# A nanobody against a DinB family protein

The starting design was a nanobody (VHH) modelled against a loop and the adjoining helix of a DinB family protein from the Terrabacteria group.

Target sequence: MSDAACERKIALLRASWTYFDEVASRVSAELRKGPRGGGRDRDKIVRHANGAEIQEFAKKVGINTPHDAWRRPEDLRAHREAYCAAIREYNSRGAWARTWTVQYVIRHSAYHMLDHAWEMEDRDLSDGS

Starting nanobody: QVQLVESGGGLVQPGGSLRLSCAASGFSISSISVFQLGWFRQAPGQGLEAVAAILPEDGSTYYADSVKGRFTISRDNSKNTLYLQMNSLRAEDTAVYYCAALTELRPYSGKQWDYWGQGTLVTVSS

The nanobody's framework and CDR2 covered target Trp96, while Gln36 of CDR1 hydrogen-bonded to target Thr99 and Thr101. Its neighbour Phe35 lay against target Tyr104, Arg107 and Tyr111, and CDR3 reached farther along the same helix. Residues are numbered sequentially along each chain, not by an antibody scheme.

All structures and effects described here came from computational prediction, not measurement. Each step altered the parent sequence, meaning the best design up to that point.

## 1. Y62R and P107K

With Y62R in CDR2 and P107K in CDR3, the nanobody was predicted to bind more tightly. Tyr62 had rested on target Trp96, Thr101 and Gln103, hydrogen-bonding to the last. Arg62 kept the Trp96 contact and bonded to the backbone of target Gly94. Lys107, like the proline, only grazed target Asp115.

Elsewhere, binder Glu57 gained a salt bridge to target Lys9, while binder Phe35 left target Tyr111. Neither replacement could be credited alone, and both were carried forward.

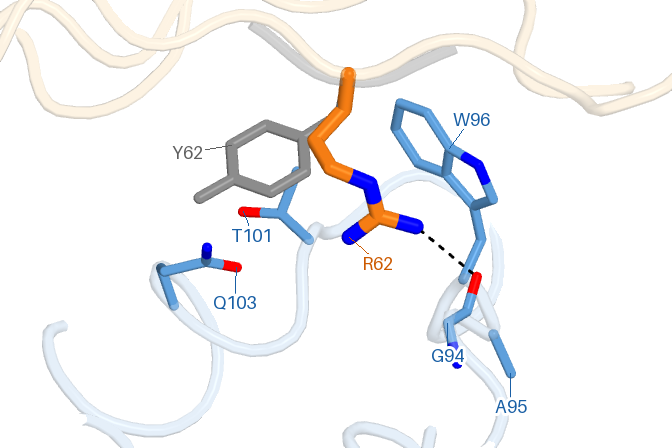
Y62R beside target Gly94, Trp96 and Gln103, with the old side chain gray, the new one orange and target residues blue. These views use one predicted model apiece and draw its polar contacts as dashes; the description keeps to bonds found in a majority of the models.

## 2. F35I, S109P and Q112Y

Combining F35I, S109P and Q112Y gave a variant predicted to bind far more weakly, and it was set aside. Phe35 had packed against target Tyr104 and Arg107, whereas binder Ser109 and Gln112 had no stable partners. The variant could not be placed reliably, so its contacts were unknown. Loss of the aromatic ring or a change in CDR3 shape might have been responsible.

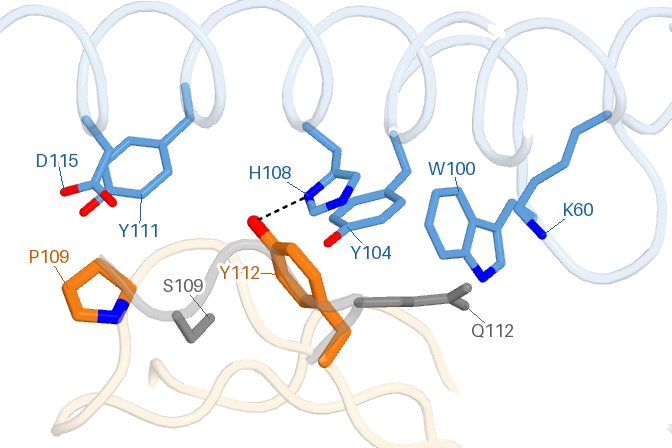
Q112Y and S109P with target Trp100, Tyr104, His108 and Tyr111.

## 3. L102N, K107P and Q112P

The CDR3 replacements L102N, K107P and Q112P were together predicted to tighten binding, and they entered the parent sequence. Leu102 had packed on target Trp100 and Tyr104, but Asn102 merely brushed Tyr104. Pro112 took over both rings, from a position where glutamine had made no lasting contact. Proline's compact, nonpolar ring suits aromatic faces, which may have contributed. The restored Pro107 had no steady partner.

The pose also shifted. Binder Phe40 reached target Trp96, and binder Ser60 bonded to target Gln103. In exchange, binder Gln36 lost its bonds to the target backbone, and Glu57 its salt bridge to target Arg107.

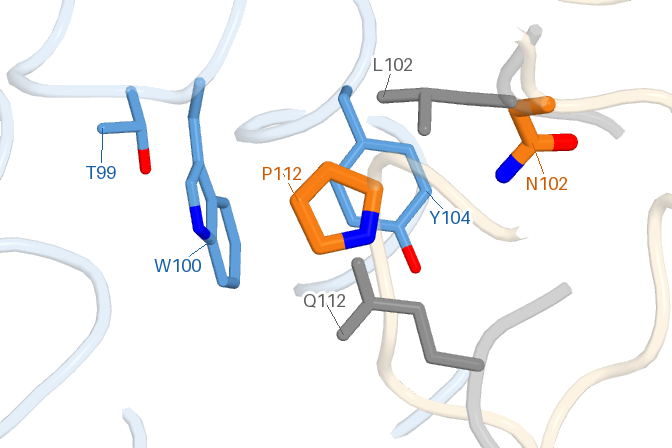
Q112P and L102N near target Trp100 and Tyr104, with the old binder laid onto the new pose.

## 4. S60F, G110S and P112I

A variant carrying S60F, G110S and P112I was predicted to bind much more weakly and was dropped. No dependable pose emerged. Phenylalanine could not have reproduced the hydrogen bond from Ser60 to target Gln103. The other replacements may have crowded target Tyr104, which binder Gly110 had skimmed and Pro112 had leaned on.

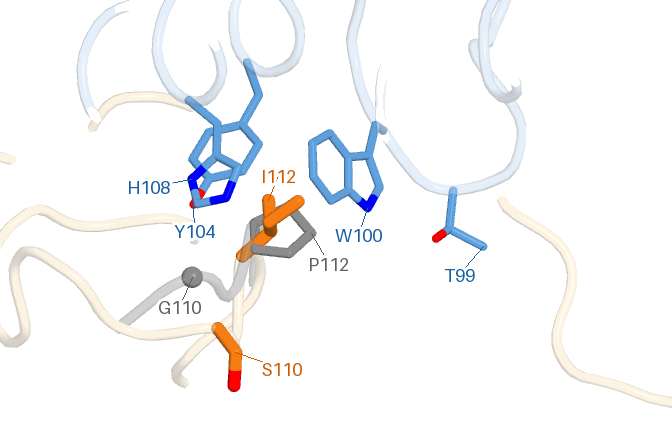
P112I and G110S laid onto the parent's pose, with target Trp100, Tyr104 and His108.

## 5. F35Q and G110Y

Predicted binding was far weaker after F35Q and G110Y, so the parent sequence stood. Glutamine put a polar group where Phe35 had covered target Gln103, Tyr104 and Arg107. Tyrosine added a large ring where Gly110 had lain near target Tyr104 and His108. Lost packing and crowding were both plausible, but the model was too uncertain to distinguish them.

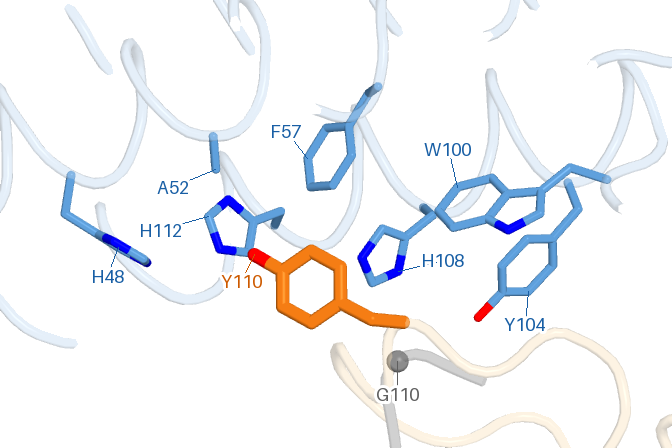
G110Y laid onto the parent's pose, among target Phe57, Trp100, Tyr104 and His108.

## 6. F35I and P107R

Pairing F35I with P107R produced a nanobody predicted to bind far more weakly, and neither was kept. It had no trustworthy placement. Because binder Pro107 had made no stable contact, suspicion fell on position 35, where branched isoleucine could not offer the target helix a flat face.

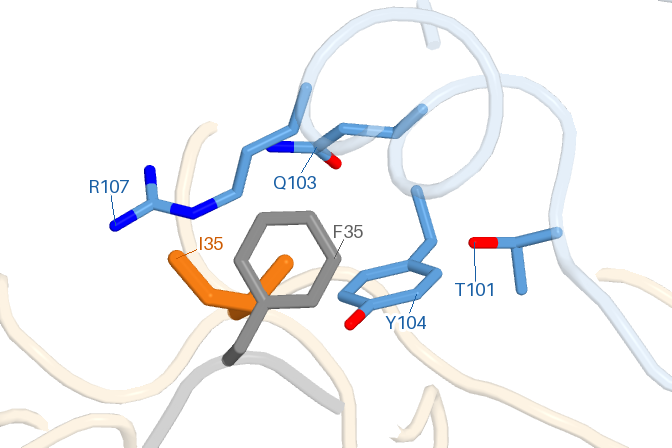
F35I with target Gln103, Tyr104 and Arg107.

## 7. F35M and L55T

The replacements F35M and L55T were predicted to weaken binding greatly and were discarded. In the parent sequence, Phe35 and Leu55 both touched target Gln103, and Leu55 also met target Thr101. Flexible methionine and small, polar threonine may have thinned this nonpolar cover, although the new contacts could not be established.

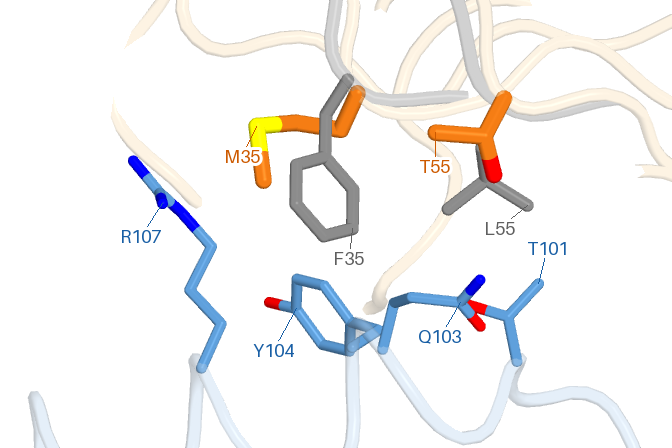
F35M and L55T laid onto the parent's pose, with target Thr101, Gln103, Tyr104 and Arg107.

## 8. L55H and S60Y

With L55H and S60Y in CDR2, the design was predicted to bind much more weakly, leaving the parent sequence unchanged. Both positions had served target Gln103, Leu55 by packing and Ser60 by a hydrogen bond. The pose was unresolved, so added polarity at 55 and added bulk at 60 remained only candidate causes.

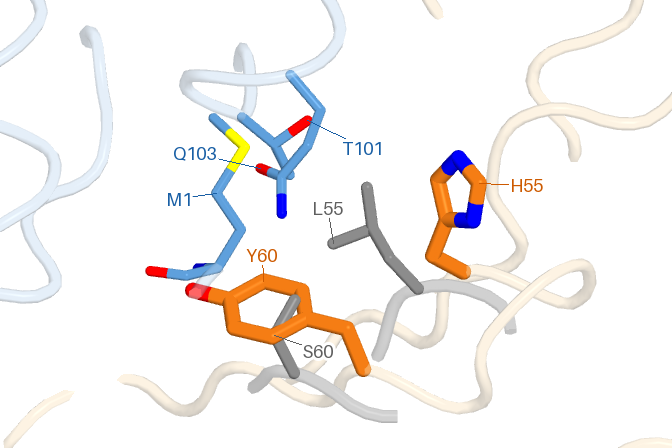
S60Y and L55H with target Met1, Thr101 and Gln103.

## 9. F35V and E57Y

Far weaker binding was predicted for F35V with E57Y, and the pair was rejected. Valine offered the target helix less surface than phenylalanine, and neutral tyrosine could not keep the salt bridge from Glu57 to target Lys9. Either loss could have mattered, and no credible complex was available to inspect.

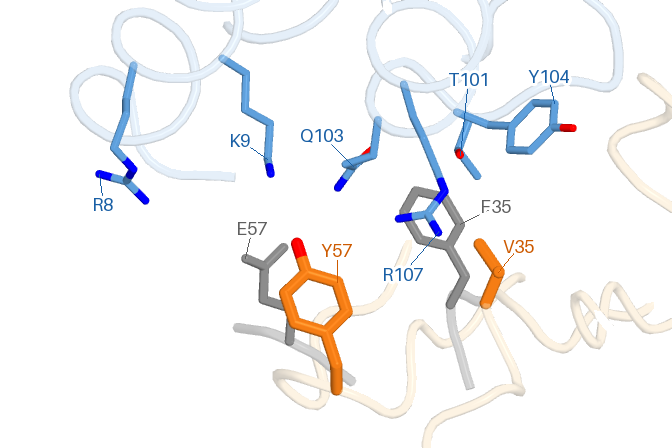
F35V and E57Y with target Lys9, Gln103, Tyr104 and Arg107.

## 10. Q36S and R62W

The Q36S and R62W variant was predicted to bind far more weakly and went no further. Gln36 had hydrogen-bonded to target Thr101, and Arg62 to target Gln103 and the Ala95 backbone. Serine may have been too short, or tryptophan too bulky beside target Trp96, but the variant's position was uncertain.

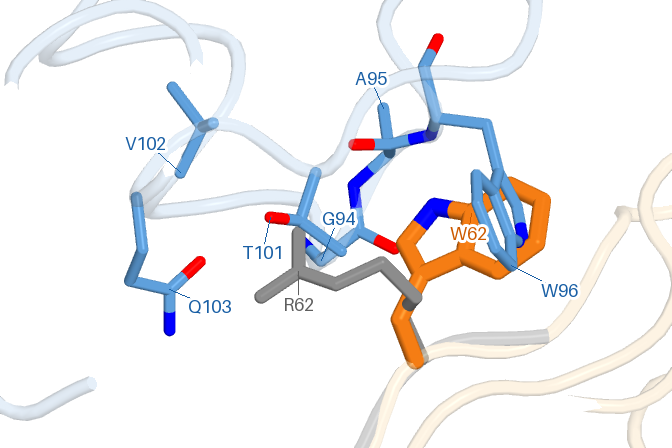
R62W laid onto the parent's pose, with target Ala95, Trp96, Thr101 and Gln103.

## 11. Q36N, P107M and P112T

Together, Q36N, P107M and P112T were predicted to weaken binding sharply, and none was retained. Asparagine shortened the amide's reach toward target Thr101, and threonine removed the proline ring from target Trp100 and Tyr104. Without a reliable pose, these were simply likelier causes than the change at binder position 107, which had lacked a partner.

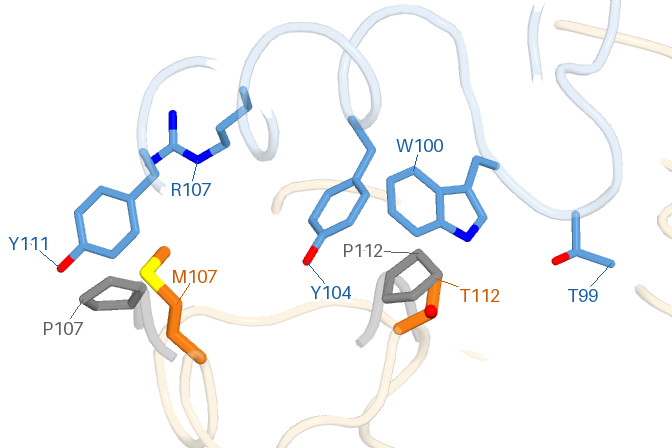
P112T and P107M laid onto the parent's pose, with target Trp100, Tyr104, Arg107 and Tyr111.

## 12. L105V and G110P

After L105V and G110P, the nanobody was predicted to bind more weakly, and the parent sequence was kept. Neither leucine nor valine at 105 engaged the target steadily, and Pro110 skimmed target Tyr104 and His108 as glycine had.

The backbone of binder Ser109 gained a bond to target Tyr104, but binder Leu55 left target Thr101, and binder Arg62 lost its bond to target Ala95. Contacts at the replaced positions did not explain the result.

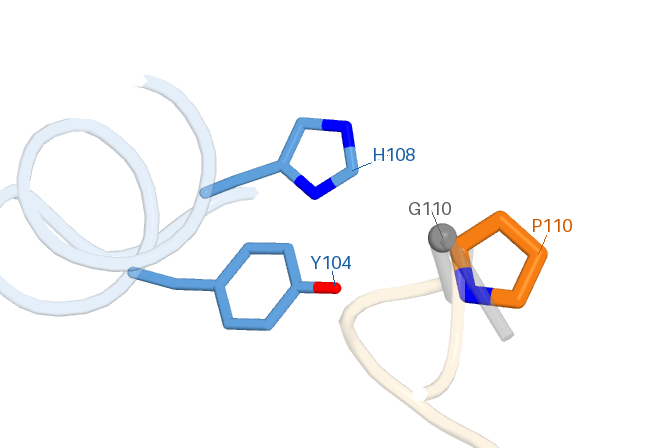
G110P beside target Tyr104 and His108.

## 13. F35Y and P107F

The design bearing F35Y and P107F was predicted to bind more weakly and was not adopted. Tyr35 preserved the packing on target Gln103, Tyr104 and Arg107 and added a hydrogen bond to the Gln103 backbone. Binder Phe107, like proline, found no lasting partner. Burying a hydroxyl costs its bonds to water, and the new bond may not have repaid that cost, though P107F could also have contributed.

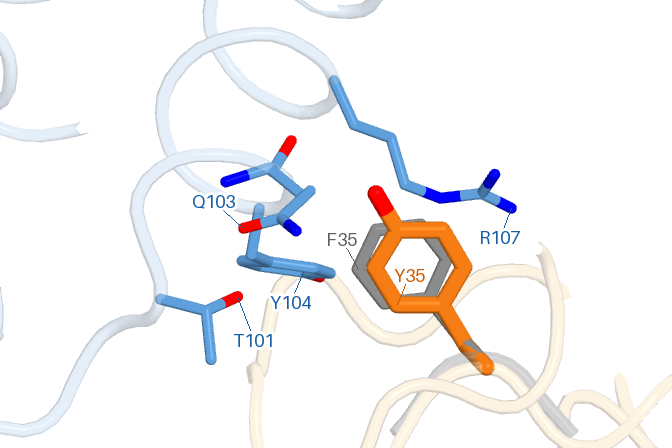
F35Y with target Gln103, Tyr104 and Arg107.

## 14. R62Y and P107R

Tighter binding was predicted for R62Y with P107R, and this variant became the parent sequence. Like arginine, Tyr62 met target Trp96 and Thr101 and bonded to Gln103. It also packed against target Gly94, Ala95 and Gln103, and bonded to the backbone of Val102 instead of Ala95. Binder position 107 still made no steady contact.

The ring may have fitted the shifted pose particularly well. However, the opposite exchange had accompanied a gain in step 1, and both steps added a positive charge at binder position 107, so tyrosine's own share was unresolved.

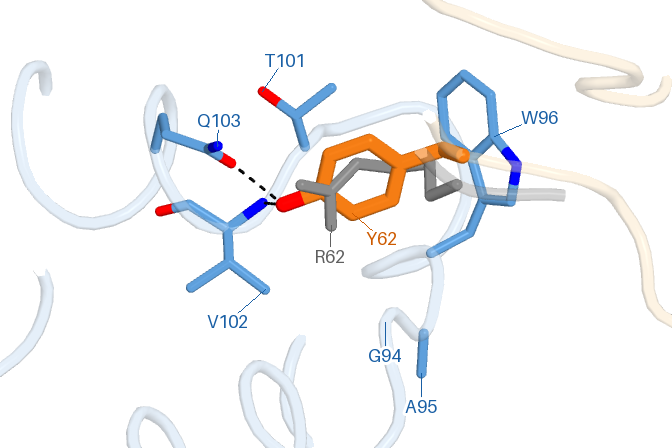
R62Y among target Gly94, Ala95, Trp96, Val102 and Gln103.

## 15. F35I and K111D

With F35I and K111D, the nanobody was predicted to bind far more weakly, and both were abandoned. Ile35 retained target Arg107 but lost Gln103 and Tyr104. The backbone of binder Lys111 had bonded to target Tyr104, which Asp111 hardly reached. Binder Phe40, Ser60 and Tyr62 also lost contacts, suggesting that the disturbance spread across the interface.

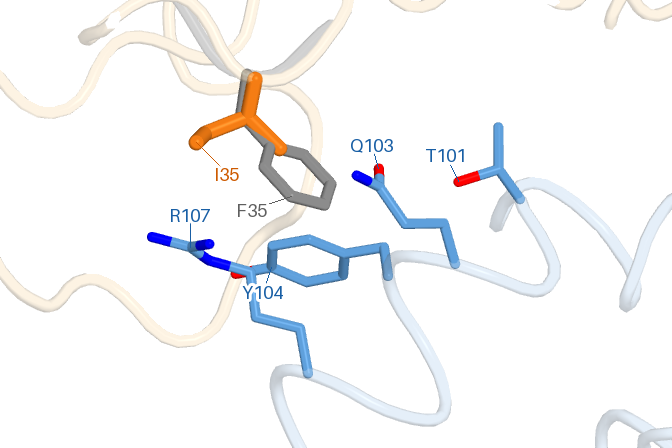
F35I beside target Thr101, Gln103, Tyr104 and Arg107.

## 16. R106Y and Y108A

The R106Y and Y108A variant was predicted to bind about as tightly as the parent sequence, which stayed in place. Tyr106 grazed target Arg107, where arginine had made no stable contact. Ala108 kept the tyrosine's contact with target Tyr111 but lost His108, while binder Leu105 settled on target Arg107. The ring at binder position 108 was apparently either dispensable or compensated for.

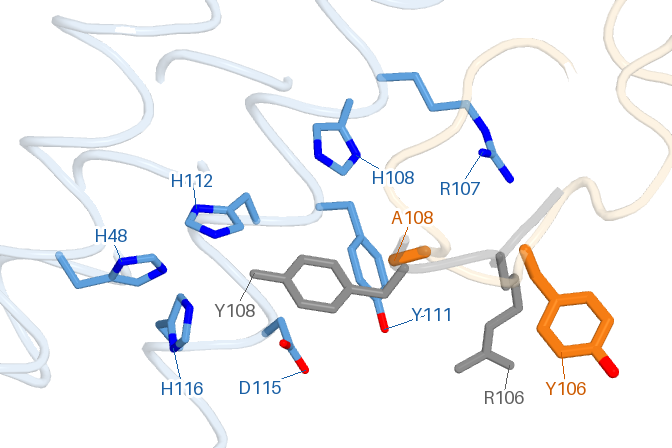
Y108A and R106Y with target Arg107, His108 and Tyr111.

## 17. L55F and Y62L

Predicted binding was essentially unchanged by L55F and Y62L, and they were not carried forward. Phe55 covered target Thr101 and Gln103 as leucine had. Leu62 still packed on target Gly94, Ala95, Trp96 and Thr101 but lacked tyrosine's hydrogen bonds, and binder Ser60 lost its bond to target Gln103. Packing may have mattered more here than those bonds, unless the larger Phe55 offset their loss.

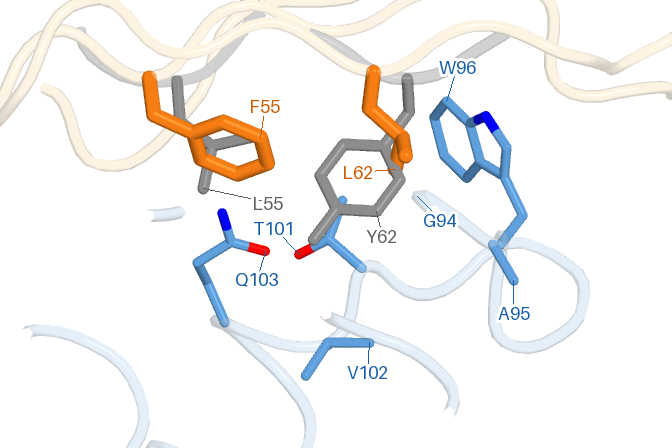
Y62L and L55F with target Gly94, Trp96, Thr101 and Gln103.

## The resulting design and the target's preferences

The best design came from step 14. It differed from the start by L102N, P107R and Q112P and was predicted to bind far more tightly.

Final nanobody: QVQLVESGGGLVQPGGSLRLSCAASGFSISSISVFQLGWFRQAPGQGLEAVAAILPEDGSTYYADSVKGRFTISRDNSKNTLYLQMNSLRAEDTAVYYCAANTELRRYSGKPWDYWGQGTLVTVSS

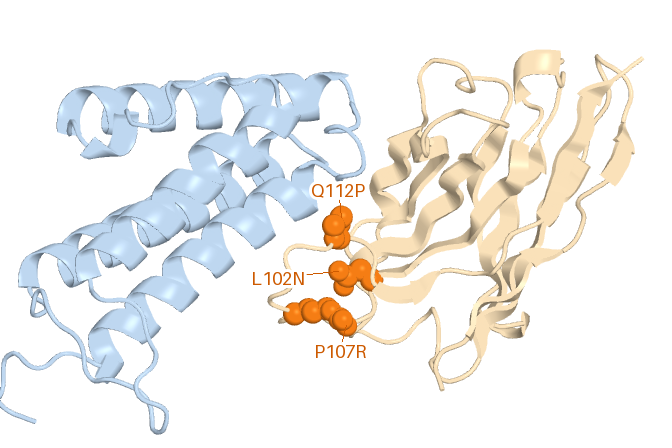
The final complex, with the target pale blue, the binder pale orange and the side chains changed by L102N, P107R and Q112P as orange spheres.

The predictions favored phenylalanine at binder position 35, lying across target Gln103, Tyr104 and Arg107. Every variant that replaced it fared worse, the aromatic tyrosine least so, although each carried other replacements too. They also favored a compact Pro112 against target Trp100 and Tyr104, alongside binder Asn102 and a small Gly110.

Around target Trp96, the preferred design supplied nonpolar cover from Phe40, Ala50, Ala53 and Trp113. Binder position 62 accommodated tyrosine, arginine or leucine, and position 55 leucine or phenylalanine. Polar links ran from binder Gln36 to target Thr101, Glu57 to target Lys9 and Ser60 to target Gln103, though the last appeared expendable. Binder positions 106 to 108 seemed more permissive.

The predictions disfavored combinations that removed Phe35 or Pro112, shortened Gln36, made position 55 polar, or enlarged positions 60 or 110. Overall, they favored close packing around the target's aromatic residues over additional hydrogen bonds.